# Shaping a two-helix minibinder against a YbaB/EbfC family protein

The starting design is a 65-residue minibinder whose two helices lie against a YbaB/EbfC DNA-binding family protein from Tsukamurella.

Target sequence: MDTTPQFWSDAAHAEKTSEQAHEVRERLARVSGTGTAARGDVRVTVGMGGRLTGVVIAGRAMEYSGEALSAEIMTAASLAEKAAAREVHSIATEFYPGLDFWDQYTGEAER

Starting design: SESEEDVEEFRRYAVRMMRKMIRKAEERAESASPEEAEEILEDVEKPLVAFSKFALKILRIFRNN

The two are predicted to dock like this:
Amino acid sequence: MDTTPQFWSDAAHAEKTSEQAHEVRERLARVSGTGTAARGDVRVTVGMGGRLTGVVIAGRAMEYSGEALSAEIMTAASLAEKAAAREVHSIATEFYPGLDFWDQYTGEAER
Amino acid sequence: SESEEDVEEFRRYAVRMMRKMIRKAEERAESASPEEAEEILEDVEKPLVAFSKFALKILRIFRNN
Repeated sequence: MDTTPQFWSDAAHAEKTSEQAHEVRERLARVSGTGTAARGDVRVTVGMGGRLTGVVIAGRAMEYSGEALSAEIMTAASLAEKAAAREVHSIATEFYPGLDFWDQYTGEAER
Repeated sequence: SESEEDVEEFRRYAVRMMRKMIRKAEERAESASPEEAEEILEDVEKPLVAFSKFALKILRIFRNN
């Protein structure tokens, strides 16, 4: 029993796999993406799923009409979503090497 | 409840990723010859399958392994 490297290797592998799963869960739960628009006067933050978690509007941006400001917020939110997705992709490739779907997501326009 | 929120958040991310991948392929196919369009649509299968396998692994982690 105590002379089988297989036993210790299996136990160490199982513990590492459980620690990896816990780390992945915590890392993904903390993903936050930030985007800006209106020359930096509008900032939006979102979570991994795109849930809005913050909006900051500088006083200068209050000169915008409501319609224009709304458009800038949507632009910042889109950029925030892309940033959050990039962070998830980074986490995914760290724990699952060889997984690469980023080019399929971003499209050529974001080069 | 917190675990349920994590699952829902990831699910929204996963759906958005797959929709974007398919939409990108459709846009490229619309501007291509019929033969090229078929290749473009066929070529998206591998990354979609790979992403789906990843998504299922993460969902299992969030739910309870």

The binder's first helix runs past the target's loop at Met48 and Gly49 and on toward Tyr105. Its second helix lays hydrophobic side chains across the target's surface, from Phe101 to Leu28 and Val24.

All structures and binding outcomes here come from computation; none has been measured. Every change is in the binder, and each mutant is built on and compared with the reference, the best design so far.

## 1. Positions 9, 12, 50 and 51

What happens with Glu9 to Arg, Arg12 to Gln, Ala50 to Met and Phe51 to Met?

Result: Predicted affinity decreases. The mutant has no reliable placement, so its contacts are unknown. In the reference, Glu9 hydrogen-bonds to the target backbone at Met48 and Gly49, Arg12 rests on Gly49, Ala50 grazes target Leu99, and Phe51 meets target Phe101. Disturbing both helices may cost too much.

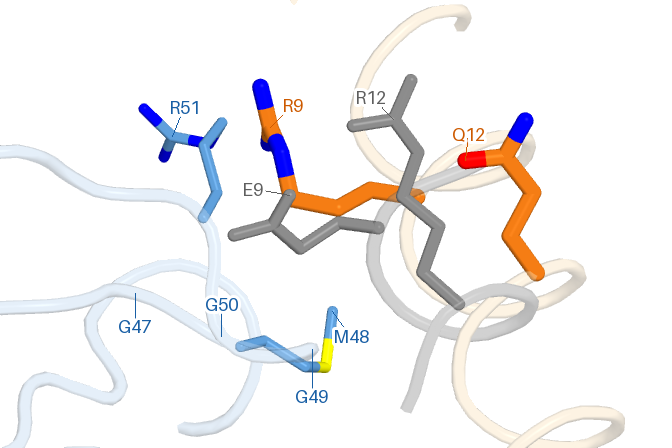
Glu9 to Arg and Arg12 to Gln near Met48 and Gly49, with old side chains gray, new ones orange and target residues blue. These views use one predicted model apiece and draw its polar contacts as dashes; a bond that most other predictions lack is treated as absent in the text.

## 2. Positions 6 and 24

How do Asp6 to Asn and Lys24 to Val fare?

Result: The mutant scores about level with the reference, which stays. Neutral Asn6 loses the salt bridge to target Arg25, while position 24 moves from target Gly107 to the ring of Tyr105, a natural partner for valine. Binder Met17 and Phe51 leave target Phe101 as Ala50 reaches it. Gains and losses may cancel.

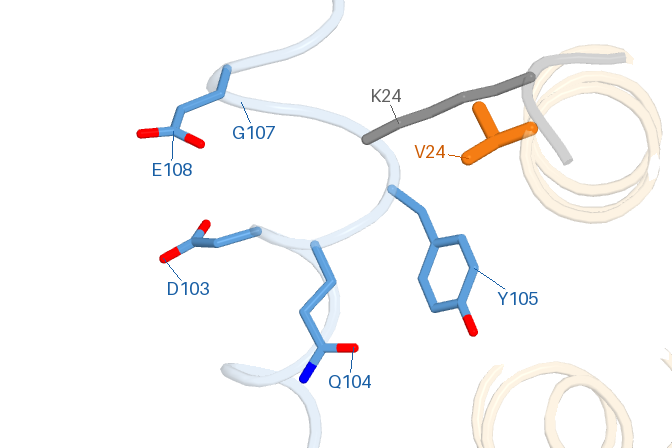
Lys24 to Val near target Gln104, Tyr105 and Gly107.

## 3. Positions 24, 31, 50 and 62

What if Lys24 to Val comes with Ser31 to Glu, Ala50 to Lys and Phe62 to Leu?

Result: This mutant scores below the reference. Its position on the target is uncertain. Ser31 has no lasting contact to lose, but leucine removes the ring that lies on target Arg25 and Leu28, and Lys50 brings charge near target Leu99. Either could hurt.

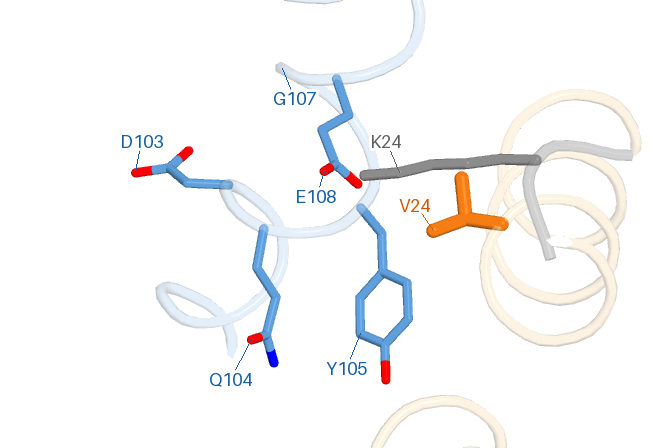
Lys24 to Val beside target Tyr105 and Gly107.

## 4. Positions 16 and 51

What follows from Arg16 to Ala and Phe51 to Gln?

Result: Predicted affinity decreases sharply. No dependable complex emerges. Alanine cannot reproduce Arg16's salt bridge to target Glu81 or its hydrogen bonds to the backbone of Met48 and Gly49. Polar glutamine is also probably a poor partner for target Phe101.

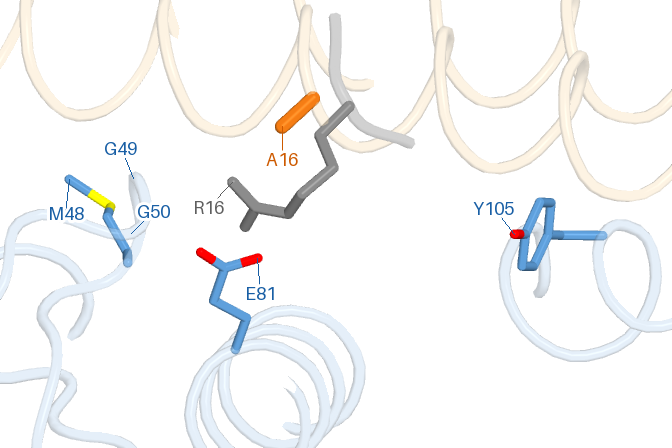
Arg16 to Ala near target Met48, Gly49 and Glu81.

## 5. Positions 21 and 62

Where do Met21 to Thr and Phe62 to Asp leave the design?

Result: It scores far below the reference. The binding arrangement is unresolved. Threonine shortens a side chain that reaches target Gln104. Aspartate might pair with target Arg25, but it offers little to Leu28, suggesting that hydrophobic surface matters here.

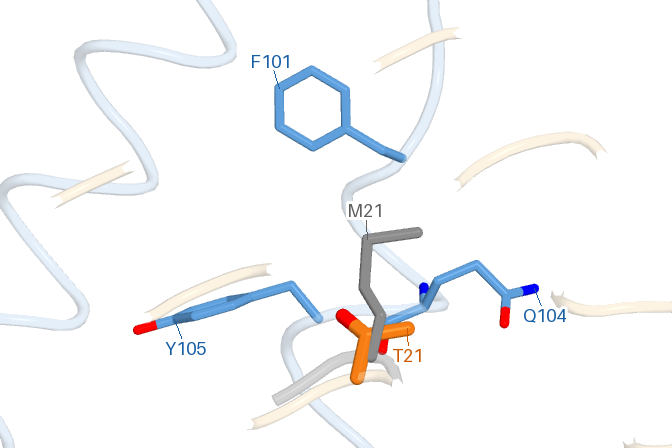
Met21 to Thr, overlaid on the reference pose, near target Phe101, Gln104 and Tyr105.

## 6. Positions 9, 10, 20 and 24

What about Glu9 to Leu, Phe10 to Leu, Lys20 to Arg and Lys24 to Arg?

Result: There is a large decrease in predicted affinity. The mutant cannot be placed with confidence. The arginines preserve charge near target Tyr105 and Gly107, so suspicion falls on the leucines: one cannot make Glu9's hydrogen bonds, and the other offers target Met48 less surface.

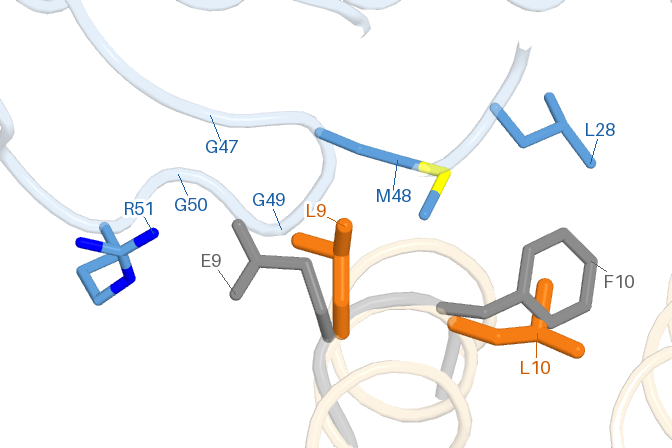
Glu9 to Leu and Phe10 to Leu, overlaid on the reference pose, near target Met48 and Gly49.

## 7. Positions 9 and 54

How does the design respond to Glu9 to Met and Phe54 to His?

Result: Predicted affinity decreases steeply. Again the placement is unreliable. Phe54 sits among target Ala92, Tyr96, Leu99 and Phe101, a hydrophobic patch that probably suits polar histidine less well. Met9 also gives up glutamate's hydrogen-bonding group.

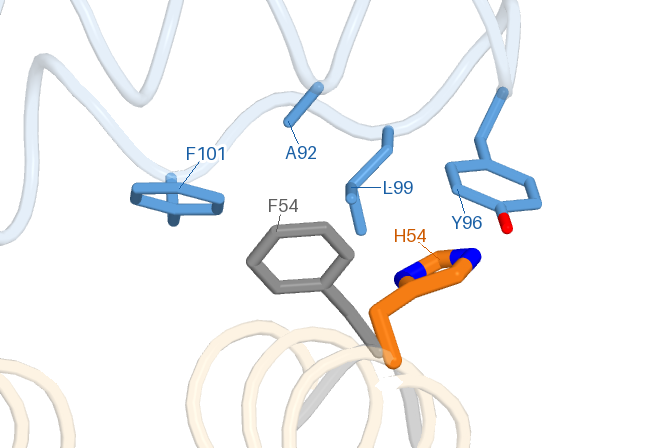
Phe54 to His, overlaid on the reference pose, among target Ala92, Tyr96, Leu99 and Phe101.

## 8. Positions 6 and 63

What comes of Asp6 to Asn with Arg63 to Pro?

Result: The mutant scores far below the reference. It has no well-defined fit. Asn6 is tolerated in mutant 2, which casts suspicion on proline. Although Arg63 makes no stable target contact, proline could distort the helix beside binder Ile61 and Phe62.

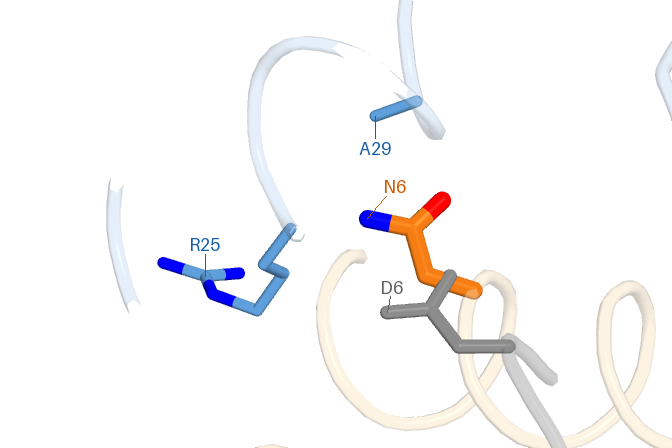
Asp6 to Asn near target Arg25 and Ala29.

## 9. Positions 8, 24, 46 and 47

What happens with Glu8 to Arg, Lys24 to Val, Lys46 to Arg and Pro47 to Asp?

Result: Predicted affinity increases, and this mutant becomes the reference. Where Pro47 touches target Gln104, Asp47 meets Phe101 and hydrogen-bonds to Tyr105. Val24 also settles on Tyr105, while neither arginine holds a target contact. Binder Tyr13 gains a hydrogen bond to target His89, although Glu9 loses its bond to Met48, and binder Met17 and Phe54 leave Phe101. Gripping Tyr105 from both helices may help, but no change is tested alone.

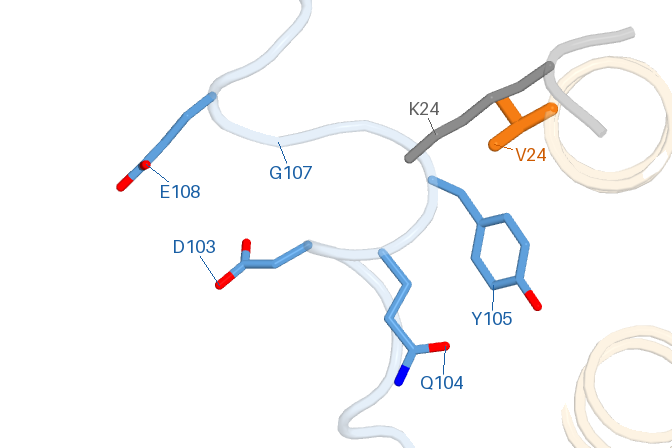
Lys24 to Val near target Gln104, Tyr105 and Gly107.

## 10. Positions 6 and 56

How do Asp6 to Leu and Leu56 to Glu compare?

Result: The mutant scores above the reference and replaces it. By now Asp6 only brushes the target, whereas Leu6 lies against Arg25 and Ala29; arginine's long hydrocarbon stem can suit leucine. Binder Ser3 gains a hydrogen bond to Arg25, while Glu9 slips off target Met48 and Arg51. Position 56 stays outside the interface, though it could still contribute.

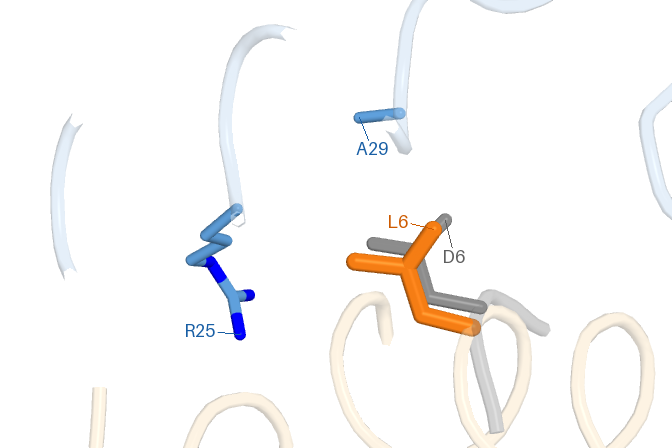
Asp6 to Leu beside target Arg25 and Ala29.

## 11. Positions 50 and 62

What is the effect of Ala50 to Val and Phe62 to Arg?

Result: Predicted affinity decreases. Val50 makes fuller contact with target Leu99 and Phe101, but neighboring Phe51 loses Phe101. Arg62 abandons all of phenylalanine's contacts with target Arg25, Leu28 and Met48. That loss, perhaps with repulsion from Arg25, plausibly outweighs the added packing.

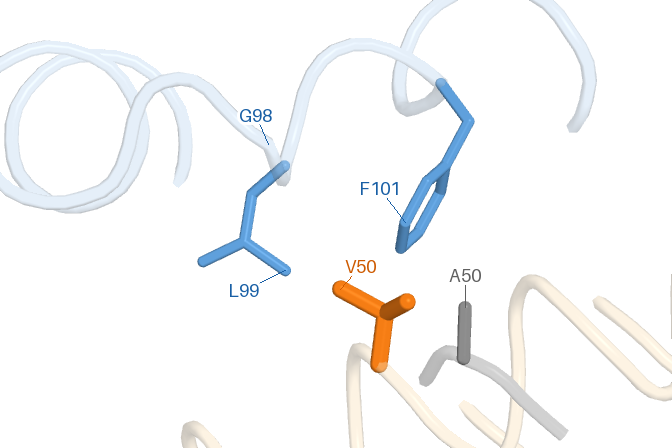
Ala50 to Val near target Leu99 and Phe101.

## 12. Positions 47 and 61

What do Asp47 to Asn and Ile61 to Thr bring?

Result: The design scores far below the reference. Asn47 keeps the hydrogen bond to target Tyr105 but leaves Phe101. Smaller, polar Thr61 loses target Val24, though its backbone bonds to Arg25. The hydrogen bonds from binder Ser3 and Tyr13 also vanish, suggesting a wider loosening.

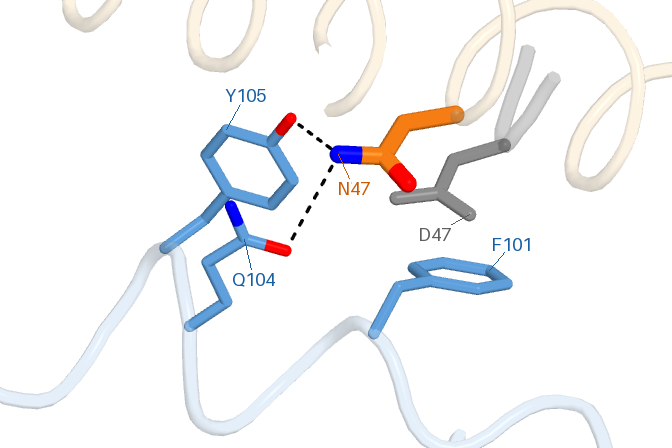
Asp47 to Asn near target Phe101 and Tyr105.

## 13. Positions 53 and 59

How do Lys53 to Gly and Leu59 to Ile fare?

Result: Predicted affinity increases, making this the new reference. Neither position on the second helix holds a target contact before or after, so the contacts do not explain the gain.

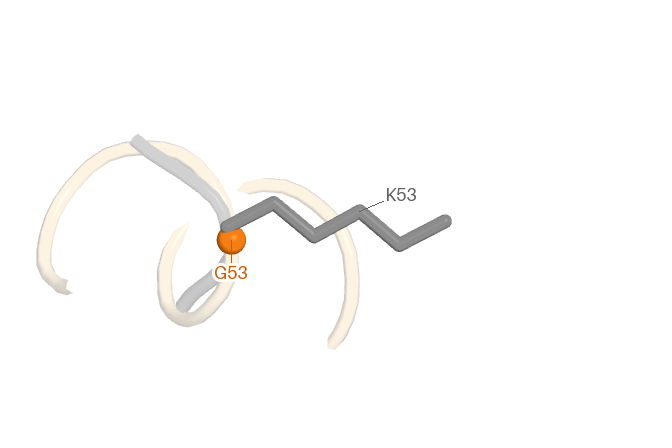
Lys53 to Gly, with no target residue close enough to draw.

## 14. Positions 6 and 10

What follows from Leu6 to Ile and Phe10 to Asp?

Result: Predicted affinity decreases greatly. No trustworthy arrangement is found. Isoleucine keeps a hydrophobic group for target Arg25 and Ala29. Aspartate replaces the ring against target Met48 with a charge, making it the likelier cause.

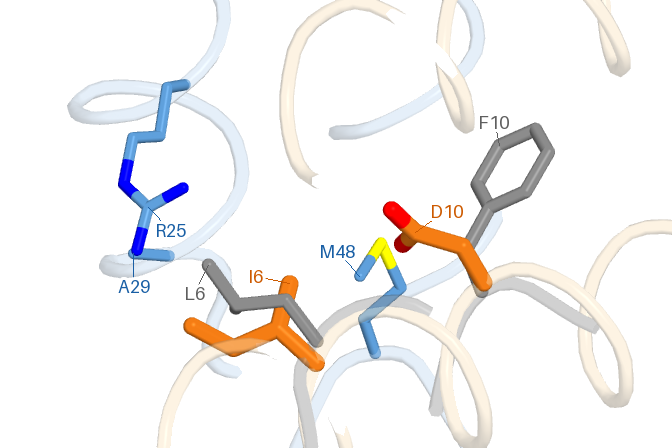
Leu6 to Ile and Phe10 to Asp, overlaid on the reference pose, near target Arg25, Ala29 and Met48.

## 15. Positions 17 and 44

Where do Met17 to Gln and Val44 to Leu leave the design?

Result: Predicted affinity is essentially unchanged, and the reference stays. Gln17 trades packing on target His89, Trp102 and Thr106 for a hydrogen bond to His89, possibly an even exchange. Leu44 touches target Tyr105 just as valine does.

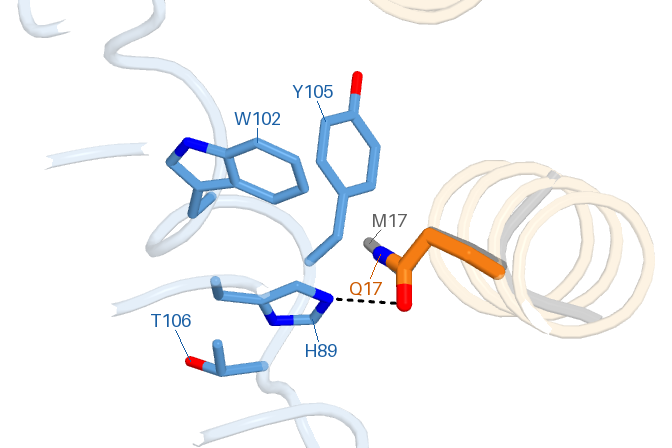
Met17 to Gln near target His89, Trp102 and Thr106.

## 16. Positions 9 and 61

What about Glu9 to Phe with Ile61 to Val?

Result: This mutant scores far below the reference. Its placement is in doubt. Phenylalanine cannot keep Glu9's hydrogen bond to the backbone of target Gly49, and valine may reach less well toward target Ala21, Val24 and Arg25.

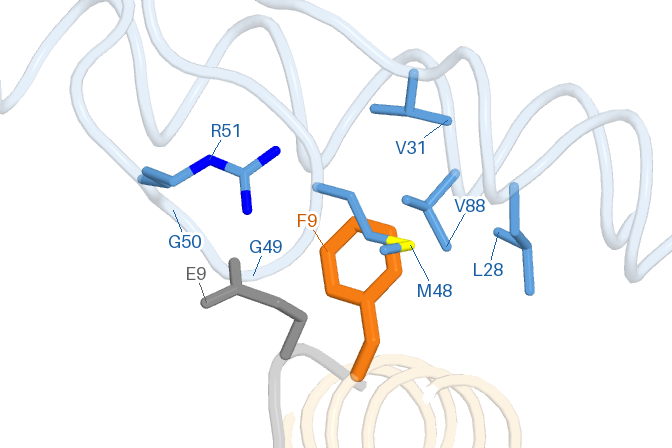
Glu9 to Phe near target Met48, Gly49 and Arg51.

## 17. Positions 10, 13, 16 and 62

What happens with Phe10 to Val, Tyr13 to Gln, Arg16 to Thr and Phe62 to Asp?

Result: Predicted affinity decreases heavily. The complex cannot be reliably modelled. All four original residues engage target Met48, and Tyr13 also spans target Ala85, Val88 and His89. Smaller replacements probably strip away much of this cluster.

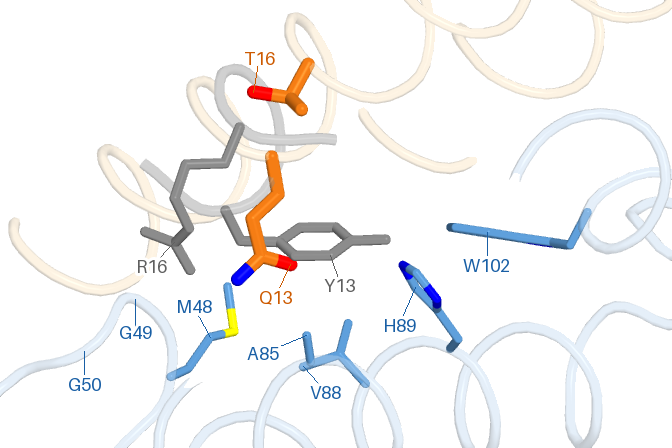
Tyr13 to Gln and Arg16 to Thr near target Met48, Gly49, Val88 and His89.

## 18. Positions 3, 21, 24 and 62

How do Ser3 to Phe, Met21 to Val, Val24 to Ile and Phe62 to Leu compare?

Result: The mutant scores far below the reference. Phe3 loses the hydrogen bond to target Arg25, and Leu62 keeps Arg25 and Leu28 but loses Met48 and its own backbone bond. Val21 swaps target Phe101 for Trp102, while Ile24 stays on Tyr105. Binder Leu6 leaves Arg25 and Glu9 leaves target Gly49, so several losses probably add up.

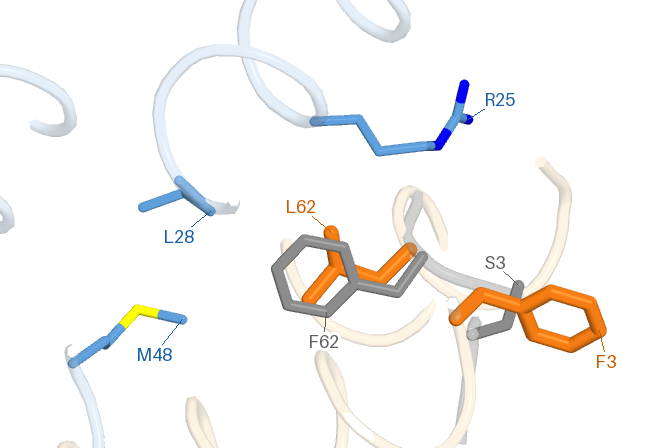
Phe62 to Leu and Ser3 to Phe near target Arg25, Leu28 and Met48.

## What the target wants

The best design is mutant 13, which carries forward the changes from mutants 9 and 10. It scores far above the start in predicted affinity, with a confidently modelled interface.

Final design: SESEELVREFRRYAVRMMRKMIRVAEERAESASPEEAEEILEDVERDLVAFSGFAEKIIRIFRNN

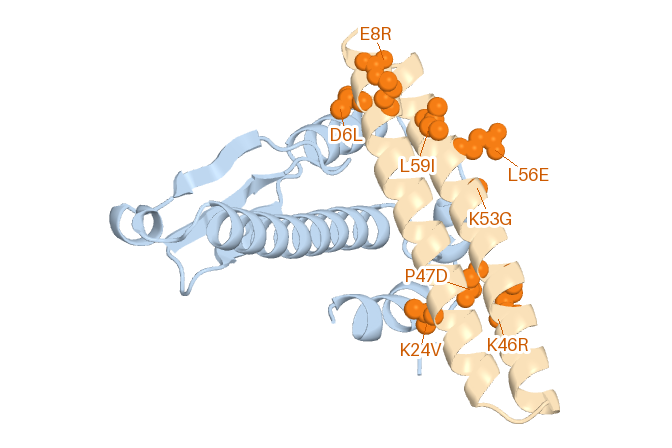
The final complex, with the target pale blue, the binder pale orange and side chains that differ from the start as orange spheres.

Because changes always come in groups, each preference is an inference. Along the target's Met48–Gly49 loop, the predictions favor hydrogen bonding from binder Glu9 and Arg16, supported by aromatic Phe10 and Tyr13, with Tyr13 also bonding to target His89.

On the second helix, they favor large hydrophobic side chains: Phe51 and Phe54 against the target patch from Ala92 to Trp102, and Ile58, Ile61 and Phe62 against the helix bearing Val24 and Leu28. Binder Leu6 and Ser3 add packing and a hydrogen bond at target Arg25. Around target Tyr105, the favored arrangement combines hydrophobic binder Met21, Val24 and Val44 with a hydrogen bond from Asp47. Binder positions 17 and 44 appear to allow some freedom.

The predictions argue against replacing Glu9 with hydrophobic or positive residues, shortening Arg16 or Ile61, giving up the rings at binder positions 10, 13, 51, 54 and 62, or placing proline at position 63.